The target was a protein from Paenibacillaceae annotated as ketopantoate hydroxymethyltransferase, and the sequence used may represent a single domain. The site lay along the edge of a strand and took in its neighbouring strands and loops. Every structure and binding effect described here was predicted by computation, and none was measured in a laboratory.

Target sequence: MIESTLLKELATHVNTRIAKVVLNKTYVITEFTVKQVSKSVVNLEYMIPLGSVDSVSLIELRAADGTVLTSNDVYIPLTSDTIIKQPITVKEVA

Starting binder, a 125-residue nanobody: DVQLVESGGGLVQPGGSLRLSCAASGRSISTYVIGWFRQAPGKAREFVVAIDPDGDTFDAVSLEGRFTISRDNAKNTVYLQINSLRPEDTAVYYCASLDSRKQYNLSNEKLYKYWGQGTLVTVSS

Modelled complex:
Amino acid sequence: MIESTLLKELATHVNTRIAKVVLNKTYVITEFTVKQVSKSVVNLEYMIPLGSVDSVSLIELRAADGTVLTSNDVYIPLTSDTIIKQPITVKEVA
Amino acid sequence: DVQLVESGGGLVQPGGSLRLSCAASGRSISTYVIGWFRQAPGKAREFVVAIDPDGDTFDAVSLEGRFTISRDNAKNTVYLQINSLRPEDTAVYYCASLDSRKQYNLSNEKLYKYWGQGTLVTVSS
Repeated sequence: MIESTLLKELATHVNTRIAKVVLNKTYVITEFTVKQVSKSVVNLEYMIPLGSVDSVSLIELRAADGTVLTSNDVYIPLTSDTIIKQPITVKEVA
Repeated sequence: DVQLVESGGGLVQPGGSLRLSCAASGRSISTYVIGWFRQAPGKAREFVVAIDPDGDTFDAVSLEGRFTISRDNAKNTVYLQINSLRPEDTAVYYCASLDSRKQYNLSNEKLYKYWGQGTLVTVSS
């Protein structure tokens, strides 16, 4: 079993690598309102303003150099300023 | 403050490749987002691809990865490699510059402050 101390260290590394959010390949968000690690969870929050895109169909978390770290197909129609809360849990599987 | 000049357009056959250049002067491009747009006859100008100061690239979803952008800061030049050319790629191609921000839509041409004059790419057999 991976000890919780190491899982937290891995989550901290993931948090350090995440530099930006890219929506639909072309909308870039470089500021997070929350970006922190608690236990083995990376807690991310960011704002998608009304008018930025009509709907969100793809959310990528990227490193500064453009390496895609996470990629999620979604459907989020924007009818107001929207806060996205995105926890990333680092865990051992089976 | 920055002048952009595109070059490398011309007549190519379908399935061929072409490399466009965007040479900048007046200021270093090392701190700018540089984007490529294109305008086919009778169509609105559309976003193609962009590169940011860190080297991250952003493409229009509809282009299927056929367009590759690169940056040479020493030459103050950005390149656009276009592969597997199709007749629908026929357009005037423009490069443009954008200051980095906390949030921005790279496909929104209104955000780009400086524009080149364009270079024509024609794809026909």

Residues are numbered sequentially along each chain, without an antibody numbering scheme. In the starting model, the binder's CDR3 ran beside target T26 to T30, with binder K102, Y104 and L106 forming backbone hydrogen bonds as in a β-sheet. In CDR2, binder D52 and D56 faced a basic patch made by target K20 and R62, while binder F58 lay against target V22, V28 and R62. This design was the first baseline, and all substitutions were in the binder.

## Candidate 1

All told, the D56H, K102N and L106N variant was predicted to bind the target far more weakly. It could not be placed reliably, so only the old contacts offered clues. Binder D56 had formed salt bridges with target K20 and R62, binder K102 had paired with target E31, and binder L106 had covered target T26 and V28. The substitutions removed complementary charges and a hydrophobic side chain together, leaving their separate costs unknown. The baseline stayed.

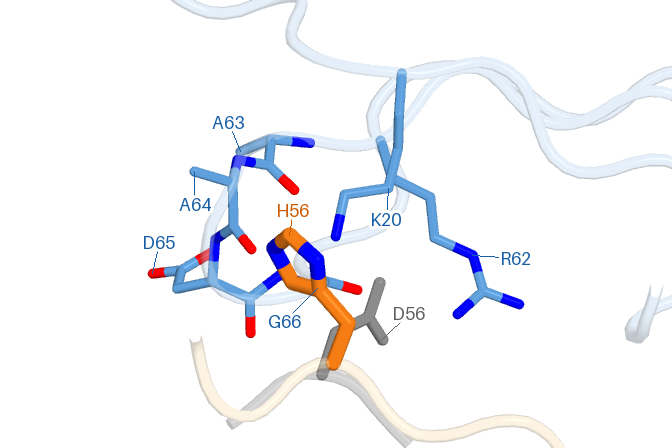
D56H is shown near target K20 and R62 with the variant laid onto the earlier pose, the old side chain in gray, the new one in orange and target residues in blue. Throughout, dashed lines are the polar contacts of just the one model drawn; the text goes by what most predictions agree on, which may be fewer bonds.

## Candidate 2

As a variant of the baseline, D56T, F58I and S107A made a much weaker predicted binder, with no dependable pose. Binder F58 had spread its ring over target V22, V28 and R62, a surface that branched isoleucine might cover poorly. Threonine also removed the charge at binder position 56, whereas binder S107 had only grazed target T26. No substitution could be singled out, and none was kept.

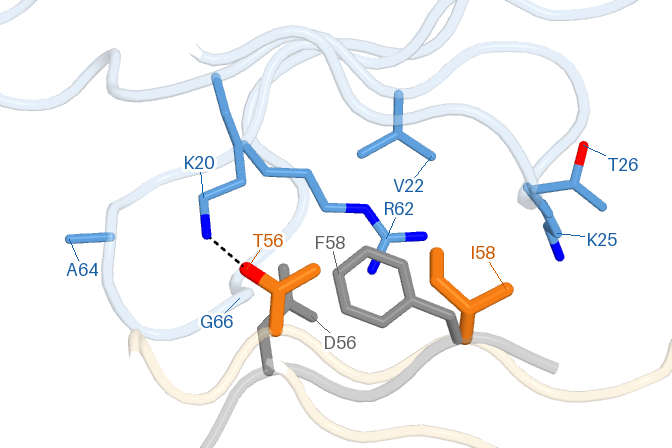
D56T and F58I are shown with target K20, V22 and R62.

## Candidate 3

The thing to know about D54Y, T57D and Y104R was that together they greatly weakened the predicted interaction. The model settled on no trustworthy arrangement. Binder D54 had touched target A64, and binder T57 had hydrogen-bonded through its backbone to target R62. Binder Y104 had both paired with the backbone of target V28 and rested against that residue, so arginine there may have brought charge to a spot suited to a ring. The baseline was unchanged.

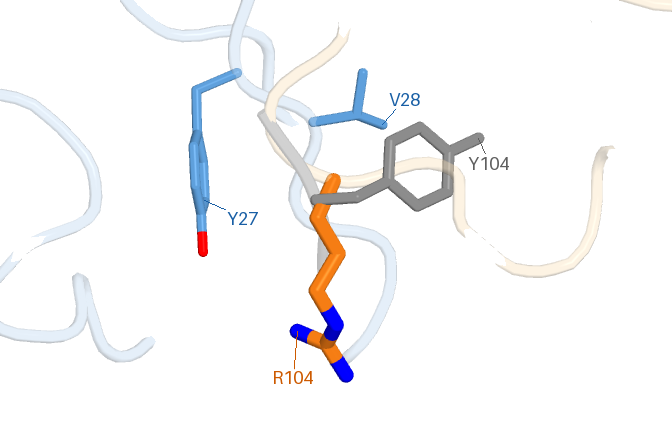
Y104R is shown beside target Y27 and V28.

## Candidate 4

Here T57D alone lowered predicted binding, and it was dropped. The backbone hydrogen bond from binder position 57 to target R62 survived, so the contacts did not explain the loss. Possibly another acid was unwelcome in an already acidic CDR2, or threonine had helped hold the local shape. The loss was smaller than in candidate 3, suggesting that D54Y, Y104R or both had added to that decline.

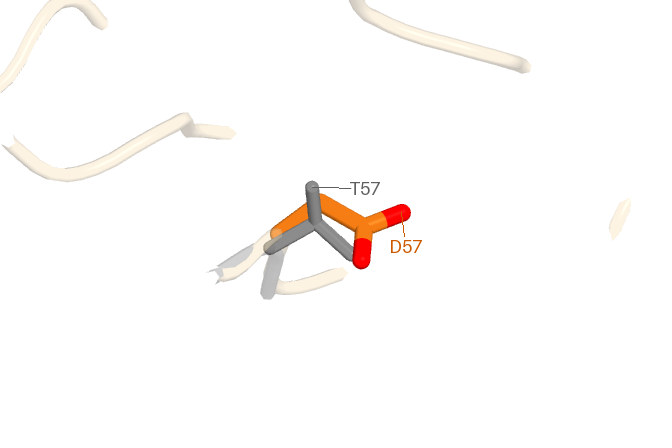
T57D is shown, with no target residue near enough to draw.

## Candidate 5

All told, combining D54I, T57E and L106Q gave far weaker predicted binding, and the binder's position was uncertain. Glutamate again put an acid at binder position 57, while isoleucine changed the residue beside target A64. Glutamine could in principle keep the backbone bond between binder L106 and target T26, but its polar tip would probably be a poorer partner for target V28. The set was discarded.

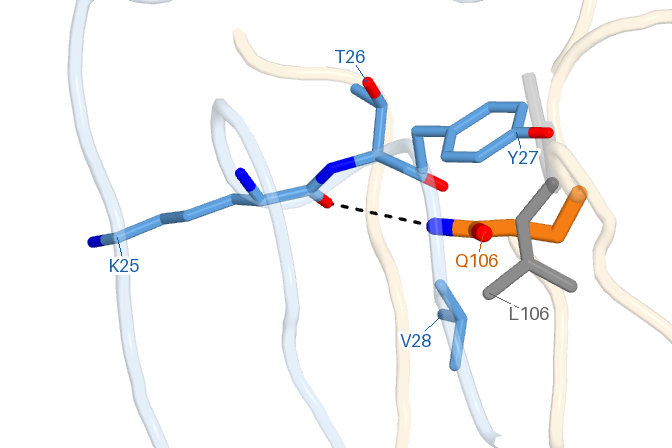
L106Q is shown alongside target T26, Y27 and V28.

## Candidate 6

As a variant of the baseline, Y112W was a stronger predicted binder. Neither tyrosine nor tryptophan at this CDR3 position made lasting contact with the target, so no direct interaction explained the gain. The larger ring may have supported the loop from within the nanobody. Y112W was carried into the new baseline.

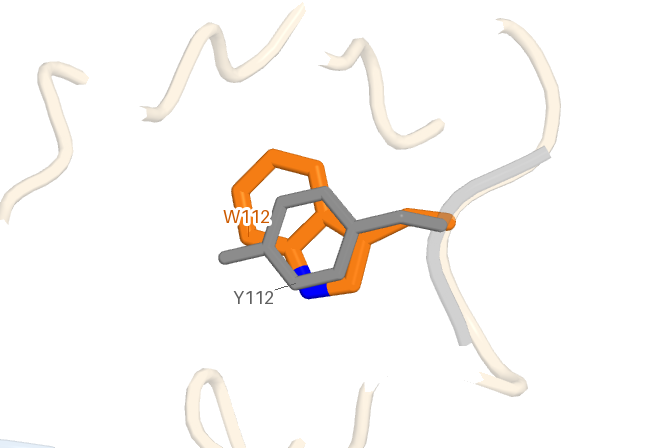
Y112W is shown, with no target residue within drawing range.

## Candidate 7

The thing to know about D56G, Y104R and N105V was that they sharply weakened the modelled interaction, leaving no credible pose. In the baseline, binder N105 lay against target Y27 and hydrogen-bonded to the backbone of target S52, which a valine side chain could not do. Glycine removed the side chain facing target K20 and R62, and arginine again replaced the ring on target V28. Any of these might have contributed, and the baseline was retained.

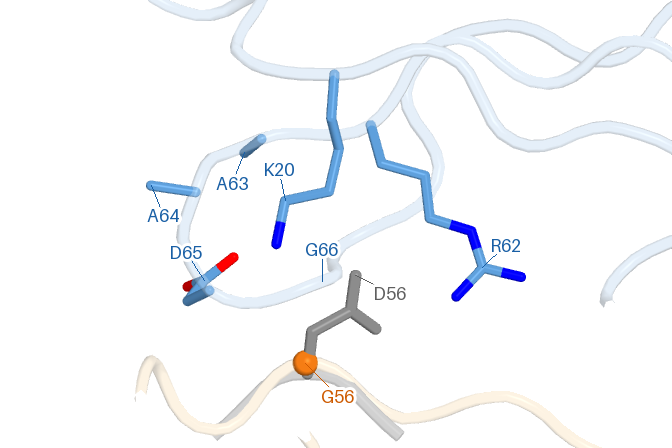
D56G is shown near target K20, R62, D65 and G66.

## Candidate 8

Here D56E, K102R and Q103I lowered predicted binding greatly and gave no reliable complex. The first two preserved charge but changed reach and shape. Isoleucine removed the amide of binder Q103, which had hydrogen-bonded to target Y27 and the backbone of target M47 while lying among target Y27, I29 and P49. Conserving the charges was not sufficient in this combination, and it was set aside.

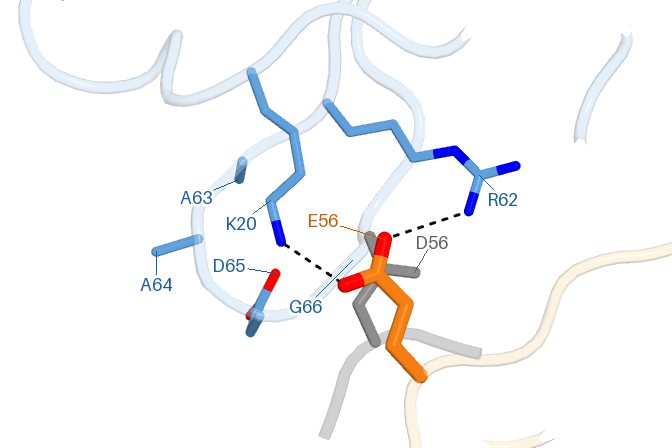
D56E is shown with target K20, R62 and D65.

## Candidate 9

All told, the D52P, D56N and F58L variant was expected to bind far more weakly. Its placement on the target was unresolved. It lacked both binder aspartates that had paired with target K20, along with the ring over target V22 and V28, and proline may also have distorted CDR2. The baseline stood.

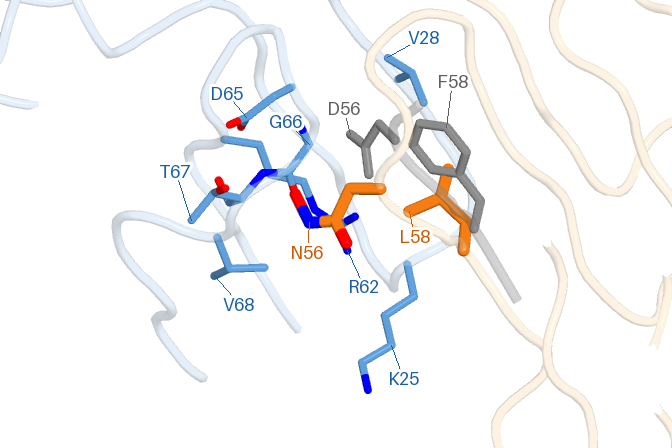
D56N and F58L are shown near target V28, R62 and D65.

## Candidate 10

As a variant of the baseline, D56A, K102L and N108D made a stronger predicted binder. Binder A56 gave up the salt bridges to target K20 and R62 but still touched target D65. Meanwhile binder D54 gained a salt bridge to K20, and binder F58 also came against that lysine. Binder L102 lost the salt bridge to target E31 but kept contact with it, along with the backbone bonds to target T30. Binder D108 stayed clear of the target, and binder N105 lost its bond to target S52.

The charges at binder positions 56 and 102 were therefore dispensable in this setting, which cautioned against blaming their loss for earlier declines. A neighbouring aspartate apparently could take over at K20. All three substitutions entered the baseline, with the credit undivided.

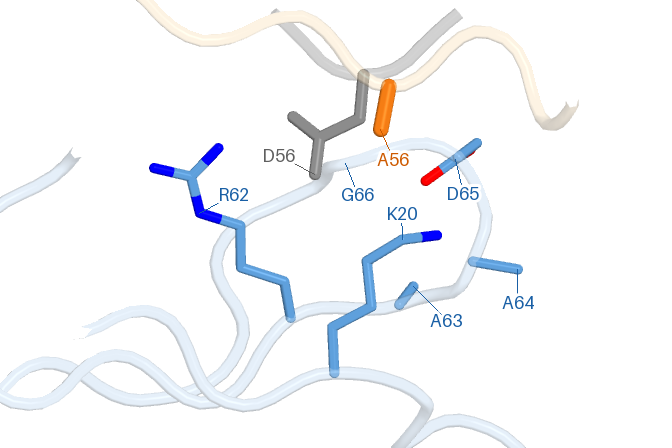
D56A is shown beside target K20, R62 and D65.

## Candidate 11

The thing to know about D54N, G55N and L106G was that they weakened the predicted interaction. The binder adopted another pose, with its N54 brushing target N72 and P87, its N55 brushing target K85 and P87, and its G106 out of contact. Losing the acid at target K20 and the leucine over target T26 and V28 plausibly made the original site less favorable. None was carried forward.

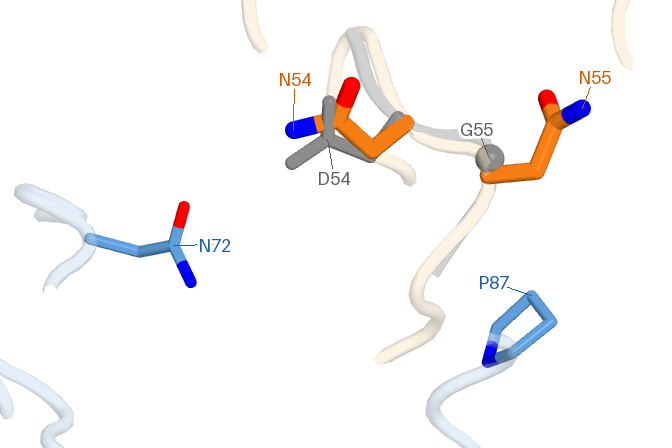
D54N and G55N are shown near target N72 and P87, with the old binder laid onto the new pose.

## Candidate 12

Here Q103R kept predicted binding about steady. Binder R103 lay against target Y27, I29 and P49, as glutamine had, and exchanged a hydrogen bond to Y27 for one to the backbone of target M47. The position seemed to accept either long side chain with a polar end. The baseline kept glutamine.

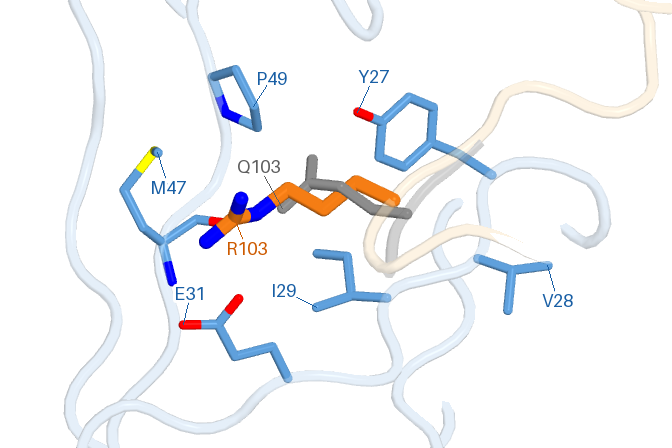
Q103R is shown among target Y27, I29, M47 and P49.

## Candidate 13

All told, the D54E, F58L and S107A variant had far weaker predicted binding and no convincing pose. Glutamate lengthened the binder side chain that paired with target K20. Leucine replaced the ring that now spanned target K20, V22, V28 and R62. As in candidates 2 and 9, a large loss accompanied an aliphatic residue at binder position 58, suggesting a need for the ring without isolating it. The baseline remained.

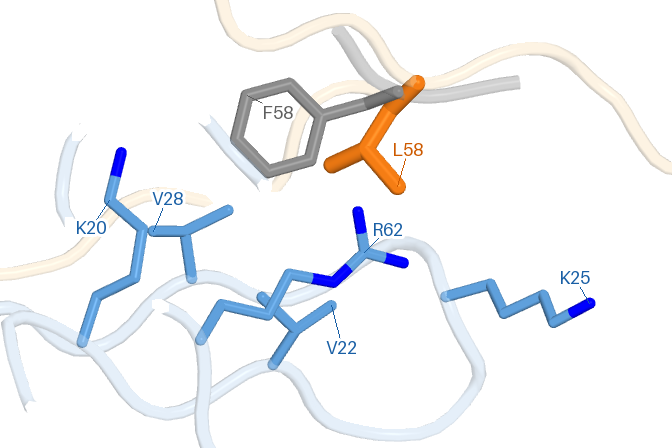
F58L is shown with target K20, V22, V28 and R62.

## Candidate 14

As a variant of the baseline, S100P, Q103R and S107A formed a stronger predicted binder. Binder R103 made the contacts seen in candidate 12 and added a salt bridge to target E31. Binder P100 did not engage the target, and binder A107, like serine, only skimmed target T26. Since Q103R alone had been neutral, the gain appeared to need at least one of its companions. Proline may have stiffened CDR3 in a helpful shape. All three joined the baseline.

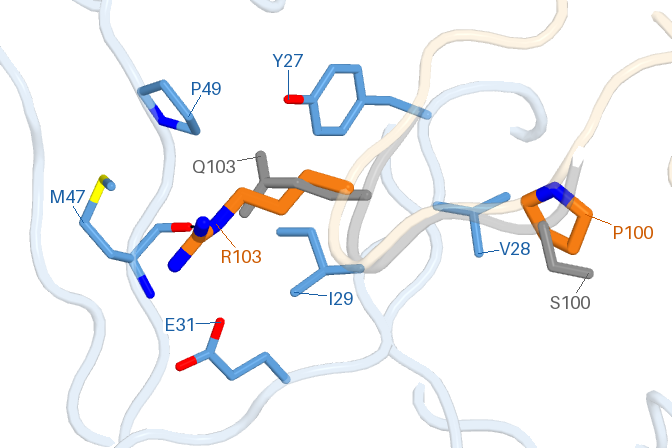
Q103R and S100P are shown with target Y27, I29, E31 and P49.

## Candidate 15

The thing to know about D54I, N105L and A107Y was that they weakened the modelled interaction. The pose changed, and binder L105 left target Y27 for target I76, T82 and I84. Binder Y107 lay against target I83 and K85 and hydrogen-bonded to the I83 backbone, while binder I54 had no replacement for the salt bridge to target K20. The added hydrophobic groups may have favored another surface without making up for the lost site. The set was not kept.

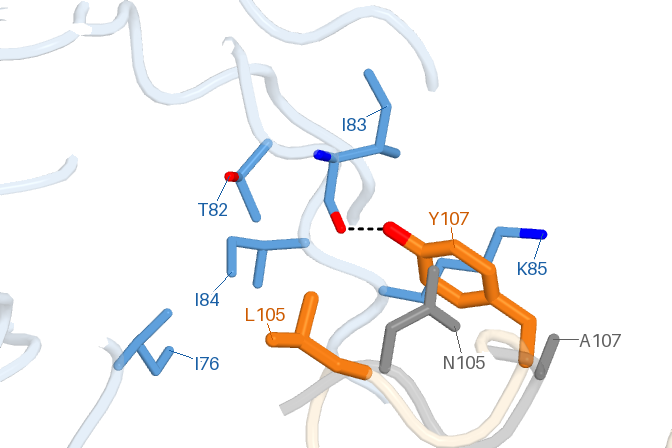
N105L and A107Y are shown near target I76 and T82 to K85, with the old binder laid onto the new pose.

## Candidate 16

Here D52H, Y104R and L106I lowered predicted binding by a large margin. In a shifted pose, binder H52 bonded to the backbone of target D73 instead of pairing with target K20. Binder R104 made only glancing contact with target Y75, and binder I106 had no persistent partner. The strand pairing at target T26 and V28 was gone, perhaps because it depended on the fit of the adjoining side chains. The baseline was left as it was.

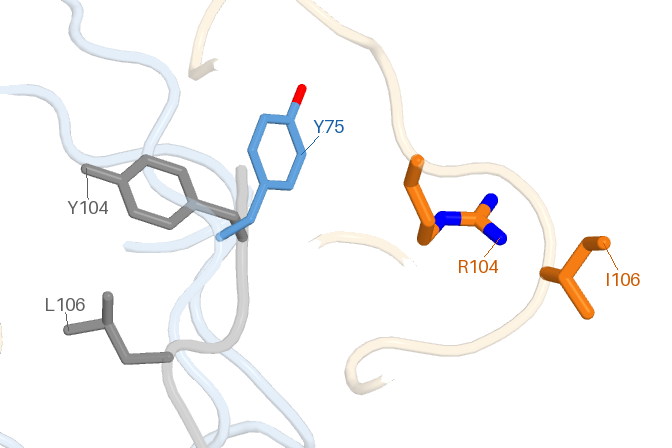
Y104R and L106I are shown near target Y75, with the old binder laid onto the new pose.

## Candidate 17

All told, the Y32F, D99R and L111E variant was predicted to bind more strongly. Binder position 32 in CDR1 and positions 99 and 111 in CDR3 made no sustained target contact before or after, leaving the gain unexplained by their contacts. Removing a hydroxyl and rearranging charges might have steadied the loops, but the effects were not separated. All three were kept.

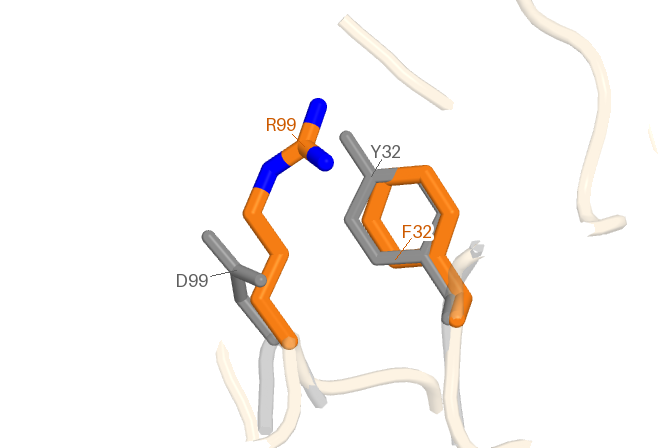
Y32F and D99R are shown, with no target residue close enough to draw.

## The final design

Candidate 17 was the best design overall, with a confidently modelled interface and far better predicted binding than the start. It carried Y32F, D56A, D99R, S100P, K102L, Q103R, S107A, N108D, L111E and Y112W.

Final sequence: DVQLVESGGGLVQPGGSLRLSCAASGRSISTFVIGWFRQAPGKAREFVVAIDPDGATFDAVSLEGRFTISRDNAKNTVYLQINSLRPEDTAVYYCASLRPRLRYNLADEKEWKYWGQGTLVTVSS

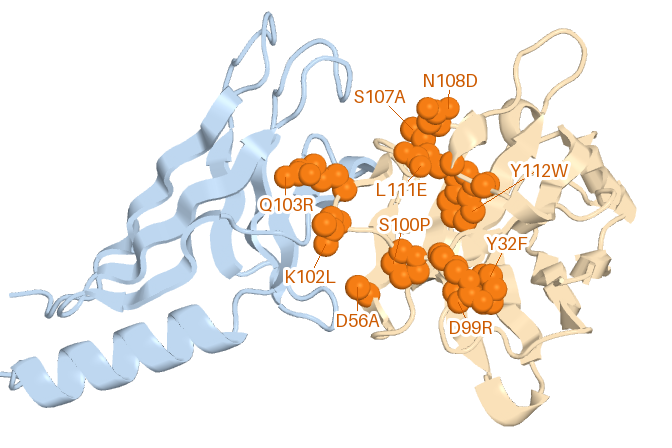
The whole final complex is shown with the target in pale blue, the binder in pale orange and the side chains that differ from the start as orange spheres.

## What the predictions favor

The predictions favored a CDR3 paired through its backbone with target T26, V28 and T30, using binder L106, Y104 and L102 respectively. An aromatic ring at binder position 104 and leucine at 106 covered target V28, while binder N105 lay on target Y27 and bonded to the backbone of target S52. Binder position 103 suited a long, polar-tipped side chain across target Y27, I29 and P49, with arginine also able to reach target E31.

In CDR2, the models favored aspartates at binder positions 52 and 54 for target K20, threonine at 57, and phenylalanine at 58 over target K20, V22, V28 and R62. Binder positions 56 and 102 could do without charge, and several predicted gains came from substitutions that did not touch the target.

The clearest thing to avoid was aspartate at binder position 57, which lowered predicted binding by itself. Replacing binder D52, D54, F58, Y104 or L106 always accompanied weaker predicted binding too, but only in combinations, so the case for keeping each one remained an inference.